Side-chain changes in a minibinder against bacterial 5-formyltetrahydrofolate cyclo-ligase

This site on bacterial 5-formyltetrahydrofolate cyclo-ligase poses a problem of mixed chemistry: a binder must cover hydrophobic side chains on a largely helical surface while accommodating the charged groups around them. The starting design, an 84-residue minibinder, meets it mainly with β-strands. All structures and binding effects described here are computed predictions, not measurements.

Target sequence: MNNFDKKVLRNILFTKRLRFSKKFITQVSQEITRKILSVREFADKKAFCLYLPINNEVDTRDIIDDLLQKKANIFVPAFSKKYDDYSFAKFTSWQDLEEGPKGILQPQIIEPFDSSLIEVAILPGLAFSKSGVRLGYGKGVFDKLLSKSKALRIGLAYDFQIVDEIPQEKHDLNMNLVVTEEKVYRMKKNDKICGQDFIYCRIV

Starting binder sequence: MSKFLKMMNKIVKDSDGKDLEVLVFTFEDGDNIEVYVASRNDEDGFDLVVYDQSTGEFDTSEVSEEYIDVYKDLAKEVVKEVLQ

This is the structural model for those sequences.
Amino acid sequence: MNNFDKKVLRNILFTKRLRFSKKFITQVSQEITRKILSVREFADKKAFCLYLPINNEVDTRDIIDDLLQKKANIFVPAFSKKYDDYSFAKFTSWQDLEEGPKGILQPQIIEPFDSSLIEVAILPGLAFSKSGVRLGYGKGVFDKLLSKSKALRIGLAYDFQIVDEIPQEKHDLNMNLVVTEEKVYRMKKNDKICGQDFIYCRIV
Amino acid sequence: MSKFLKMMNKIVKDSDGKDLEVLVFTFEDGDNIEVYVASRNDEDGFDLVVYDQSTGEFDTSEVSEEYIDVYKDLAKEVVKEVLQ
């Protein structure tokens, strides 16, 4: 699958997802939320990054609300005018959001943050392979923000977004898990370094 | 909800007998099969024809108006091979 093939696949999956009703998104996202909150890798973690959904992405509201109730530290991508680039911003309240680029909500206060403190990262995408490769929107925001992070990476998707193979680019981040309404896809180990509390870690 | 089944590249002949590379994606939705057939257009774009097996209909809304009949006929040939 070359870059043109990925462009076509992105278009197809984006268009299919845009046809979902709000009722369907809510119902399916609640099931995905139930599944991710029951994953052992989620327990006892205190620092998370997530996305705020756009364009019929899996809704993260109930996940964020659970994390707020547990007093976890929550971070989301936010555009910084000062640095003319994206960084992580602390999410403290739904009432403290403003509109960022392309209408994506973000926290009003954006302060420097050490991304090495993030324990779990929850990522969107247009497709995920069963080996954990993520096909994003082509801008690489999460890949850049998490490039030096050791966080456990969890993709959220509808099950139709799971594909057999996606060629991995050098800078693409692999997922450790992908959660859909149908199941939790746990990635087979690639025999590299494992620092996680599950069997899918790479072994050195 | 539909499920991705597979992707393939195919080389087919256009009406002038020239090779044309098409990209085929197949999705399953219950007992229904959806087949997406894409080919490069002039610059960085593509034409896309969608076949819905349950209705037998081709969706050509993402095909350049000038080429609708050409790509619809092309997609019919591709779909026949895929659904064998």
């Amino acid at each position: 699958m070359n870059n043109f093939d990925k462009k076509v696949l992105r278009n197809i999956l984006f268009t299919k997802r845009l046809r979902f009703s709000k009722k369907f998104i809510t119902q399916v996202s609640q099931e995905i939320t139930r599944k991710i909150l029951s994953v052992r890798e989620f327990a006892d973690k205190k620092a998370f990054c997530l996305y705020l959904p756009i364009n019929n992405e899996v809704d993260t509201r109930d996940i964020i609300d659970d994390l707020l109730q547990k007093k976890a530290n929550i971070f989301v991508p936010a555009f910084s005018k000062k640095y003319d680039d994206y960084s992580f911003a602390k999410f403290t309240s739904w009432q403290d959001l403003e509109e960022g680029p392309k209408g994506i909500l973000q926290p009003q206060i954006i302060e420097p943050f050490d991304s090495s403190l993030i324990e779990v990262a929850i990522l969107p995408g247009l497709a995920f392979s069963k080996s954990g490769v993520r096909l994003g929107y082509g801008k690489g925001v999460f890949d850049k923000l998490l490039s030096k992070s050791k966080a456990l990476r969890i993709g959220l998707a509808y099950d139709f977004q799971i594909v057999d193979e996606i060629p991995q680019e050098k800078h693409d981040l692999n997922m450790n898990l992908v959660v859909t309404e149908e199941k939790v896809y746990r990635m087979k180990k690639n025999d590299k370094i494992c620092g996680q509390d599950f069997i899918y870690c790479r072994i050195v | 909800m539909s499920k991705f089944l597979k992707m393939m590249n195919k080389i087919v002949k256009d009406s002038d007998g020239k090779d044309l590379e098409v990209l085929v994606f197949t999705f399953e939705d219950g007992d229904n099969i959806e087949v997406y057939v894409a080919s490069r257009n002039d610059e960085d774009g593509f034409d896309l024809v969608v076949y819905d097996q349950s209705t037998g209909e081709f969706d050509t809304s993402e095909v350049s108006e000038e080429y609708i009949d050409v790509y619809k006929d092309l997609a019919k040939e591709v779909v026949k091979e895929v659904l064998q």

Trial 1 introduces D44E in strand 4, where binder Asp44 makes a backbone hydrogen bond to target Lys7. The binding prediction is no change, and the starting design remains the current lead. Glu44 keeps the bond, probably because a main-chain interaction depends little on side-chain length.

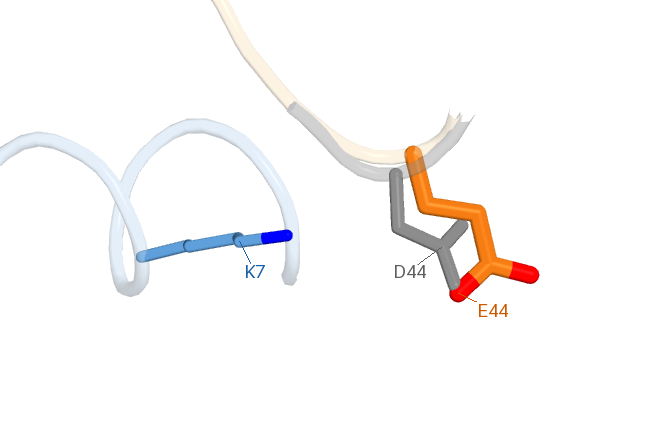
D44E beside target Lys7, with the old side chain gray, the new one orange and the target blue. The close-ups each come from a single predicted structure, whose polar contacts are dashed; some don't hold up in repeat predictions, and the text doesn't count them.

Trial 2 tests M7I/R40K, where binder Met7 touches target Met1 and binder Arg40 rests against target Phe4. The pair is predicted to be unfavorable for binding and is dropped. Ile7 contacts target Tyr200 instead, while Lys40 keeps arginine's partner. Either mutation could be responsible.

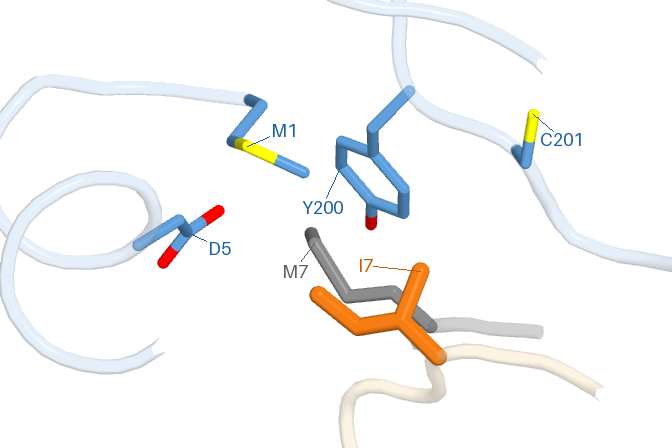
M7I with target Met1, Asp5, Tyr200 and Cys201.

Trial 3 combines F4E/F46L. Binder Phe4 touches target Val163, and binder Phe46 lies against target Phe4, Lys7, Val8 and Asn11. In the model, the pair appears to compromise binding and is discarded. The binder shifts, Glu4 has no stable partner, and Leu46 reaches only Val8 and Asn11. Lost aromatic packing at either position may explain this.

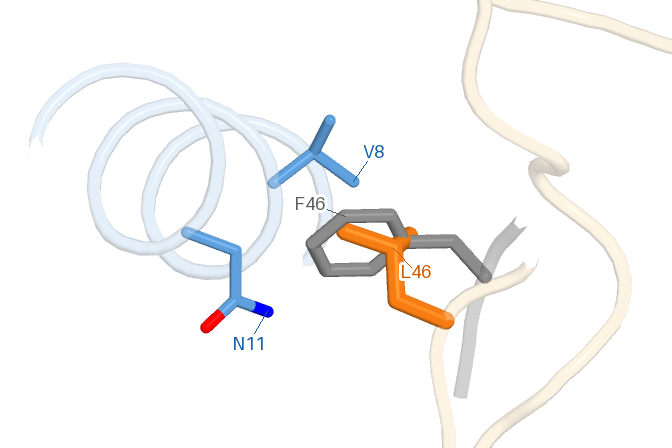
F46L near target Val8 and Asn11, with the old binder superimposed on the new pose.

Trial 4 makes G45S, where binder Gly45 grazes target Phe4 and Lys7. The modelled complex seems just as tightly bound, so the current lead stands. Ser45 is equally peripheral, suggesting room for a small side chain but little for it to do.

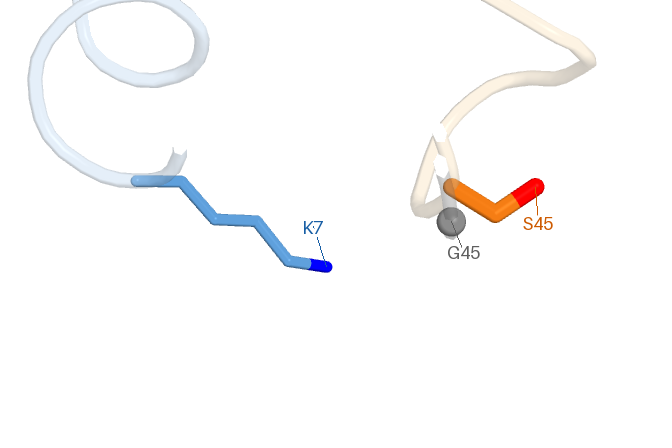
G45S beside target Lys7.

Trial 5 places F25W in strand 2, where binder Phe25 covers target Val8, Leu9 and Ile12. Predicted affinity falls far below that of the current lead, and phenylalanine stays. Trp25 trades Val8 for target Val163, and the contacts of binder Leu23, Phe27 and Ala38 rearrange. The larger indole probably disrupts a close fit against the target helix.

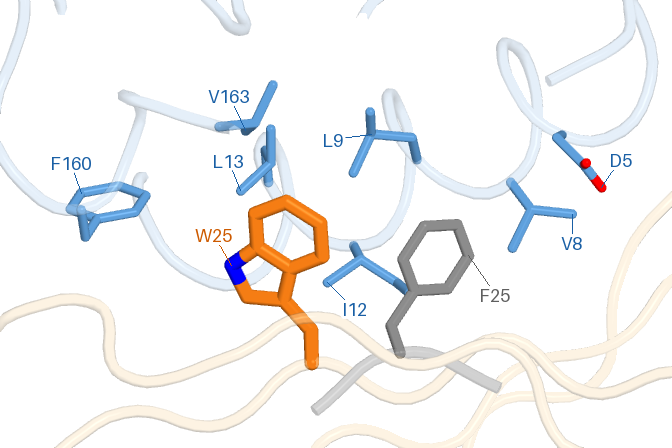
F25W among target residues including Val8, Leu9, Ile12 and Val163.

Trial 6 tests M7Q in strand 1, replacing the methionine that touches target Met1. The binding prediction is a gain, and this design becomes the current lead. In a shifted pose, Gln7 hydrogen-bonds to the backbone of target Asp164 and Glu165. Binder Leu23 gains target Leu9 and Ile12, although some other packing is lost. A neutral amide may suit these polar surroundings better than methionine, but the repositioning could also contribute.

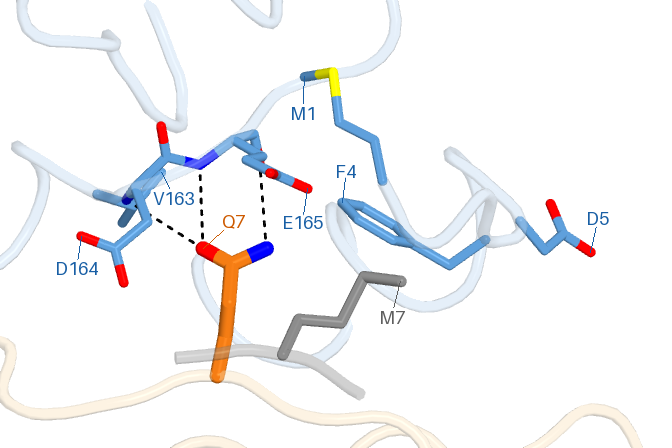
M7Q with target residues including Met1, Asp164 and Glu165.

Trial 7 introduces K3H/F4D. Binder Lys3 touches target Glu182, while binder Phe4 now sits among target Phe160, Ile162, Val163 and Asp164. The pair is computed to be unfavorable for binding and is not kept. Neither new residue holds a steady contact, and the binder moves. A carboxylate plausibly suits this hydrophobic patch with its acidic neighbor poorly, though K3H may share the cost.

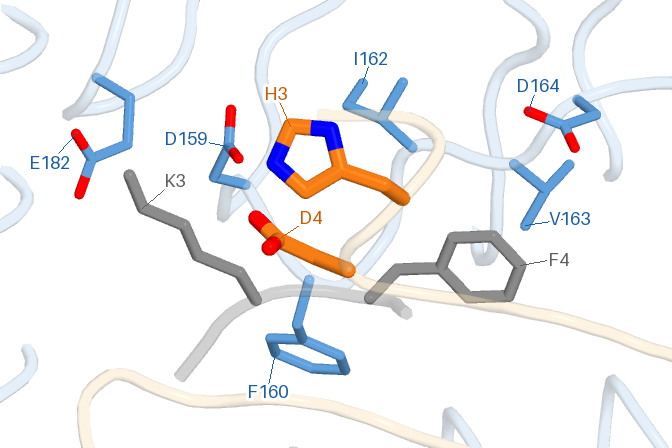
K3H/F4D near target Phe160, Ile162, Val163, Asp164 and Glu182.

Trial 8 makes R40G/D59E. Here binder Arg40 forms a salt bridge with target Asp5 and lies against the like-charged target Lys7, while binder Asp59 pairs with target Arg19. The mutations appear to weaken predicted binding, leaving the current lead in place. Glu59 preserves its salt bridge, but Gly40 only brushes target Val8. Losing arginine's contacts, or loosening a strand with glycine, is a likely cause that this pair cannot isolate.

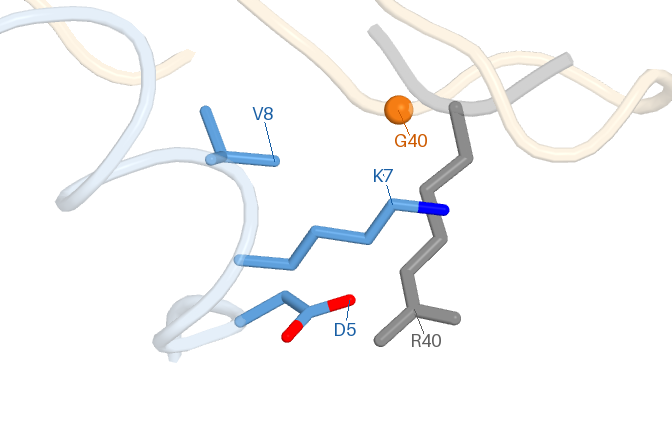
R40G with target Asp5, Lys7 and Val8.

Trial 9 tests Q7K, replacing the binder amide bonded to the backbone of target Asp164 and Glu165. The modelled complex seems more loosely bound, so glutamine stays. The new lysine turns to target Met1 and forms a salt bridge with target Asp5, while binder Leu23 and Phe25 lose hydrophobic contacts. The ion pair apparently does not repay what is given up.

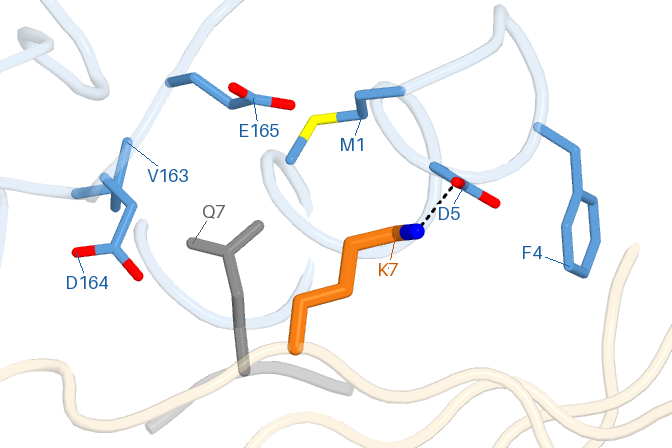
Q7K with target residues including Met1, Asp5, Asp164 and Glu165.

Trial 10 combines F27W/Y67N. Binder Phe27 touches target Lys16 and Phe160, whereas Tyr67, on the binder's helix, has no persistent target contact. Predicted affinity improves, and both mutations enter the current lead. Trp27 additionally covers target Ile12 and Leu13 and hydrogen-bonds to the Phe160 backbone. The pose shifts, separating binder Gln7 from target Asp164, and Asn67 stays out of contact. The indole's broader face and NH donor offer a plausible explanation, although neither mutation is tested alone.

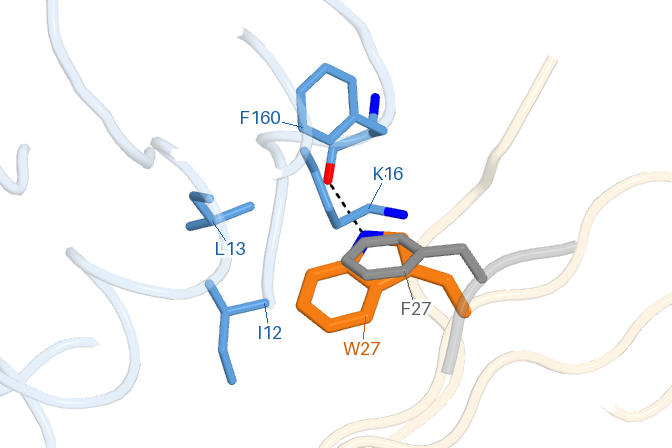
F27W with target Ile12, Leu13, Lys16 and Phe160.

Trial 11 places Y36F/R40W in strand 3. Binder Tyr36 lies against target Ile12 and Lys16, and binder Arg40 against target Phe4. The binding prediction is a large loss, and the pair is rejected. Both replacements keep the same partners, so the contacts do not explain the result.

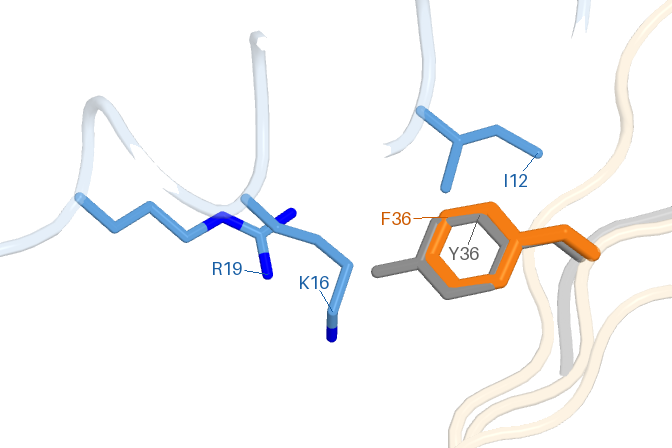
Y36F with target Ile12, Lys16 and Arg19.

Trial 12 makes W27F/R40K. Binder Trp27 spans target Ile12, Leu13, Lys16 and Phe160, and binder Arg40 touches target Phe4. The combination is expected to be unfavorable for binding and is set aside. Phe27 loses both packing and hydrogen bonding with Phe160, while Lys40 still meets Phe4. This fits a useful role for the indole, but R40K also occurs in trial 2 and may carry its own penalty.

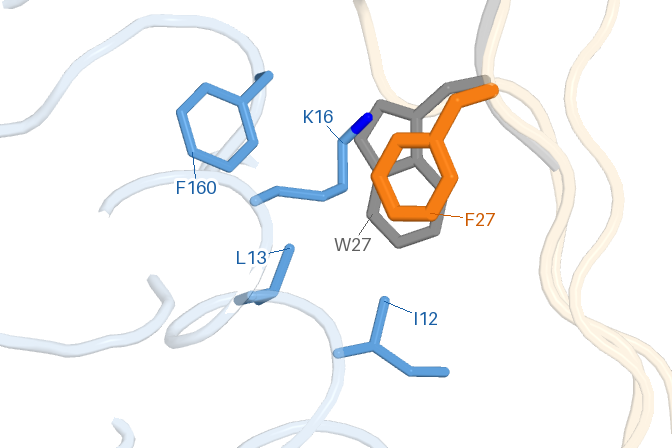
W27F with target Ile12, Leu13, Lys16 and Phe160.

Trial 13 tests D44L/F46V. Binder Asp44 has its backbone bond to target Lys7, and binder Phe46 covers target Phe4, Lys7, Val8 and Asn11. In the model, the pair appears to compromise binding severely and is discarded. The binder shifts, Leu44 loses the bond, and Val46 touches only target Asn11 and Ile12. As in trial 3, a smaller aliphatic residue may be unable to replace the ring, though a second mutation clouds both comparisons.

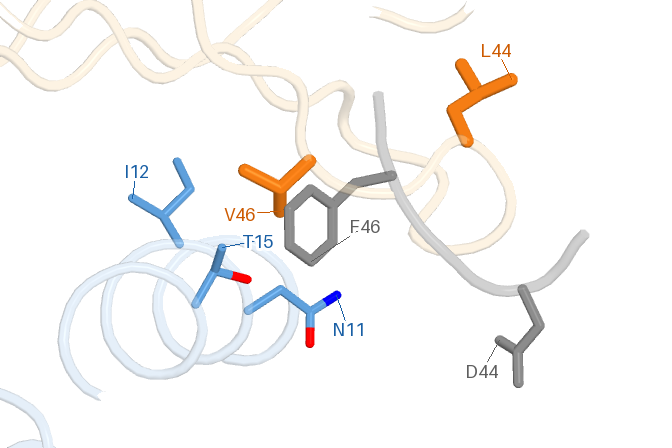
D44L/F46V near target Asn11, Ile12 and Thr15, with the old binder superimposed on the new pose.

Trial 14 introduces L23V in strand 2, where binder Leu23 contacts target Phe4, Asp5 and Val8. The modelled complex seems more tightly bound, and this design becomes the current lead. Val23 keeps those partners, while binder Gln7 and Asn9 gain hydrogen bonds to Asp5 and Gln7 also reaches target Met1. Valine is compact and favors β-strands, which may let neighboring residues settle against the target.

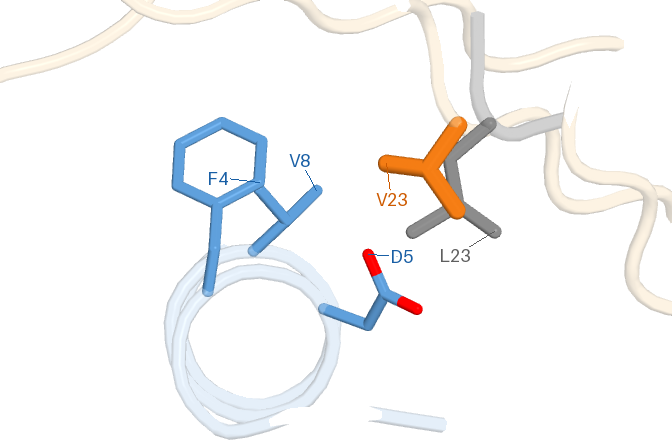
L23V with target Phe4, Asp5 and Val8.

Trial 15 makes Q7N, shortening the binder side chain that touches target Met1 and hydrogen-bonds to target Asp5. Predicted affinity is about the same, and the current lead keeps glutamine. Asn7 only skims Met1, suggesting that this particular hydrogen bond matters less than having a neutral polar residue here.

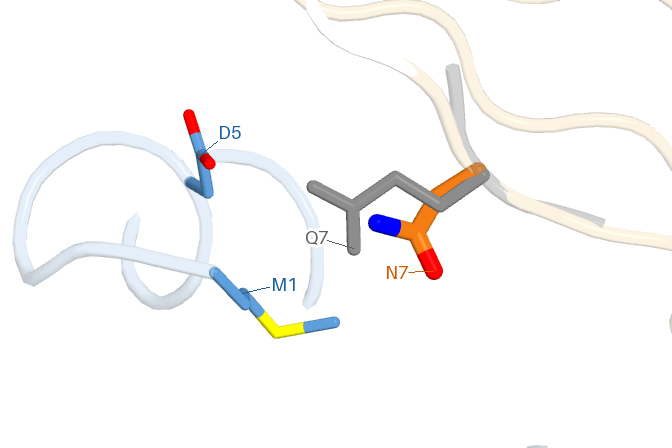
Q7N with target Met1 and Asp5.

The best design overall carries M7Q/L23V/F27W/Y67N. It is predicted to bind far better than the starting design, and its interface is modelled with confidence.

Final binder sequence: MSKFLKQMNKIVKDSDGKDLEVVVFTWEDGDNIEVYVASRNDEDGFDLVVYDQSTGEFDTSEVSEENIDVYKDLAKEVVKEVLQ

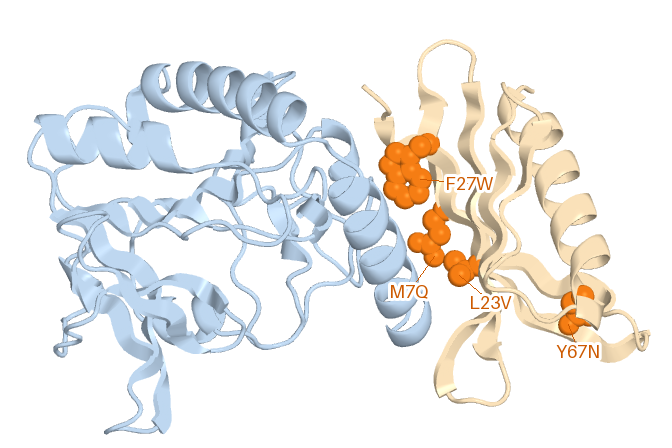
The final complex, with the target pale blue, the binder pale orange and side chains that differ from the start as orange spheres.

For this target, the predictions favor a hydrophobic sheet face sized to the helix bearing target Val8, Leu9, Ile12 and Leu13. On the binder, that means compact valine at 23, phenylalanine at 25 and probably tryptophan at 27, where it can bond to the backbone of target Phe160. They also favor a neutral amide at binder position 7. Paired mutations support keeping binder Phe4 against target Val163 and binder Phe46 against the helix, along with binder Tyr36 and Arg40. Either acidic residue serves at binder position 44, while the salt bridge from binder Glu34 to target Lys16 is present but untested. The predictions argue against tryptophan at binder position 25 and lysine at 7 and, less directly, against acids at 4, smaller aliphatic side chains at 46 and replacing the arginine at 40.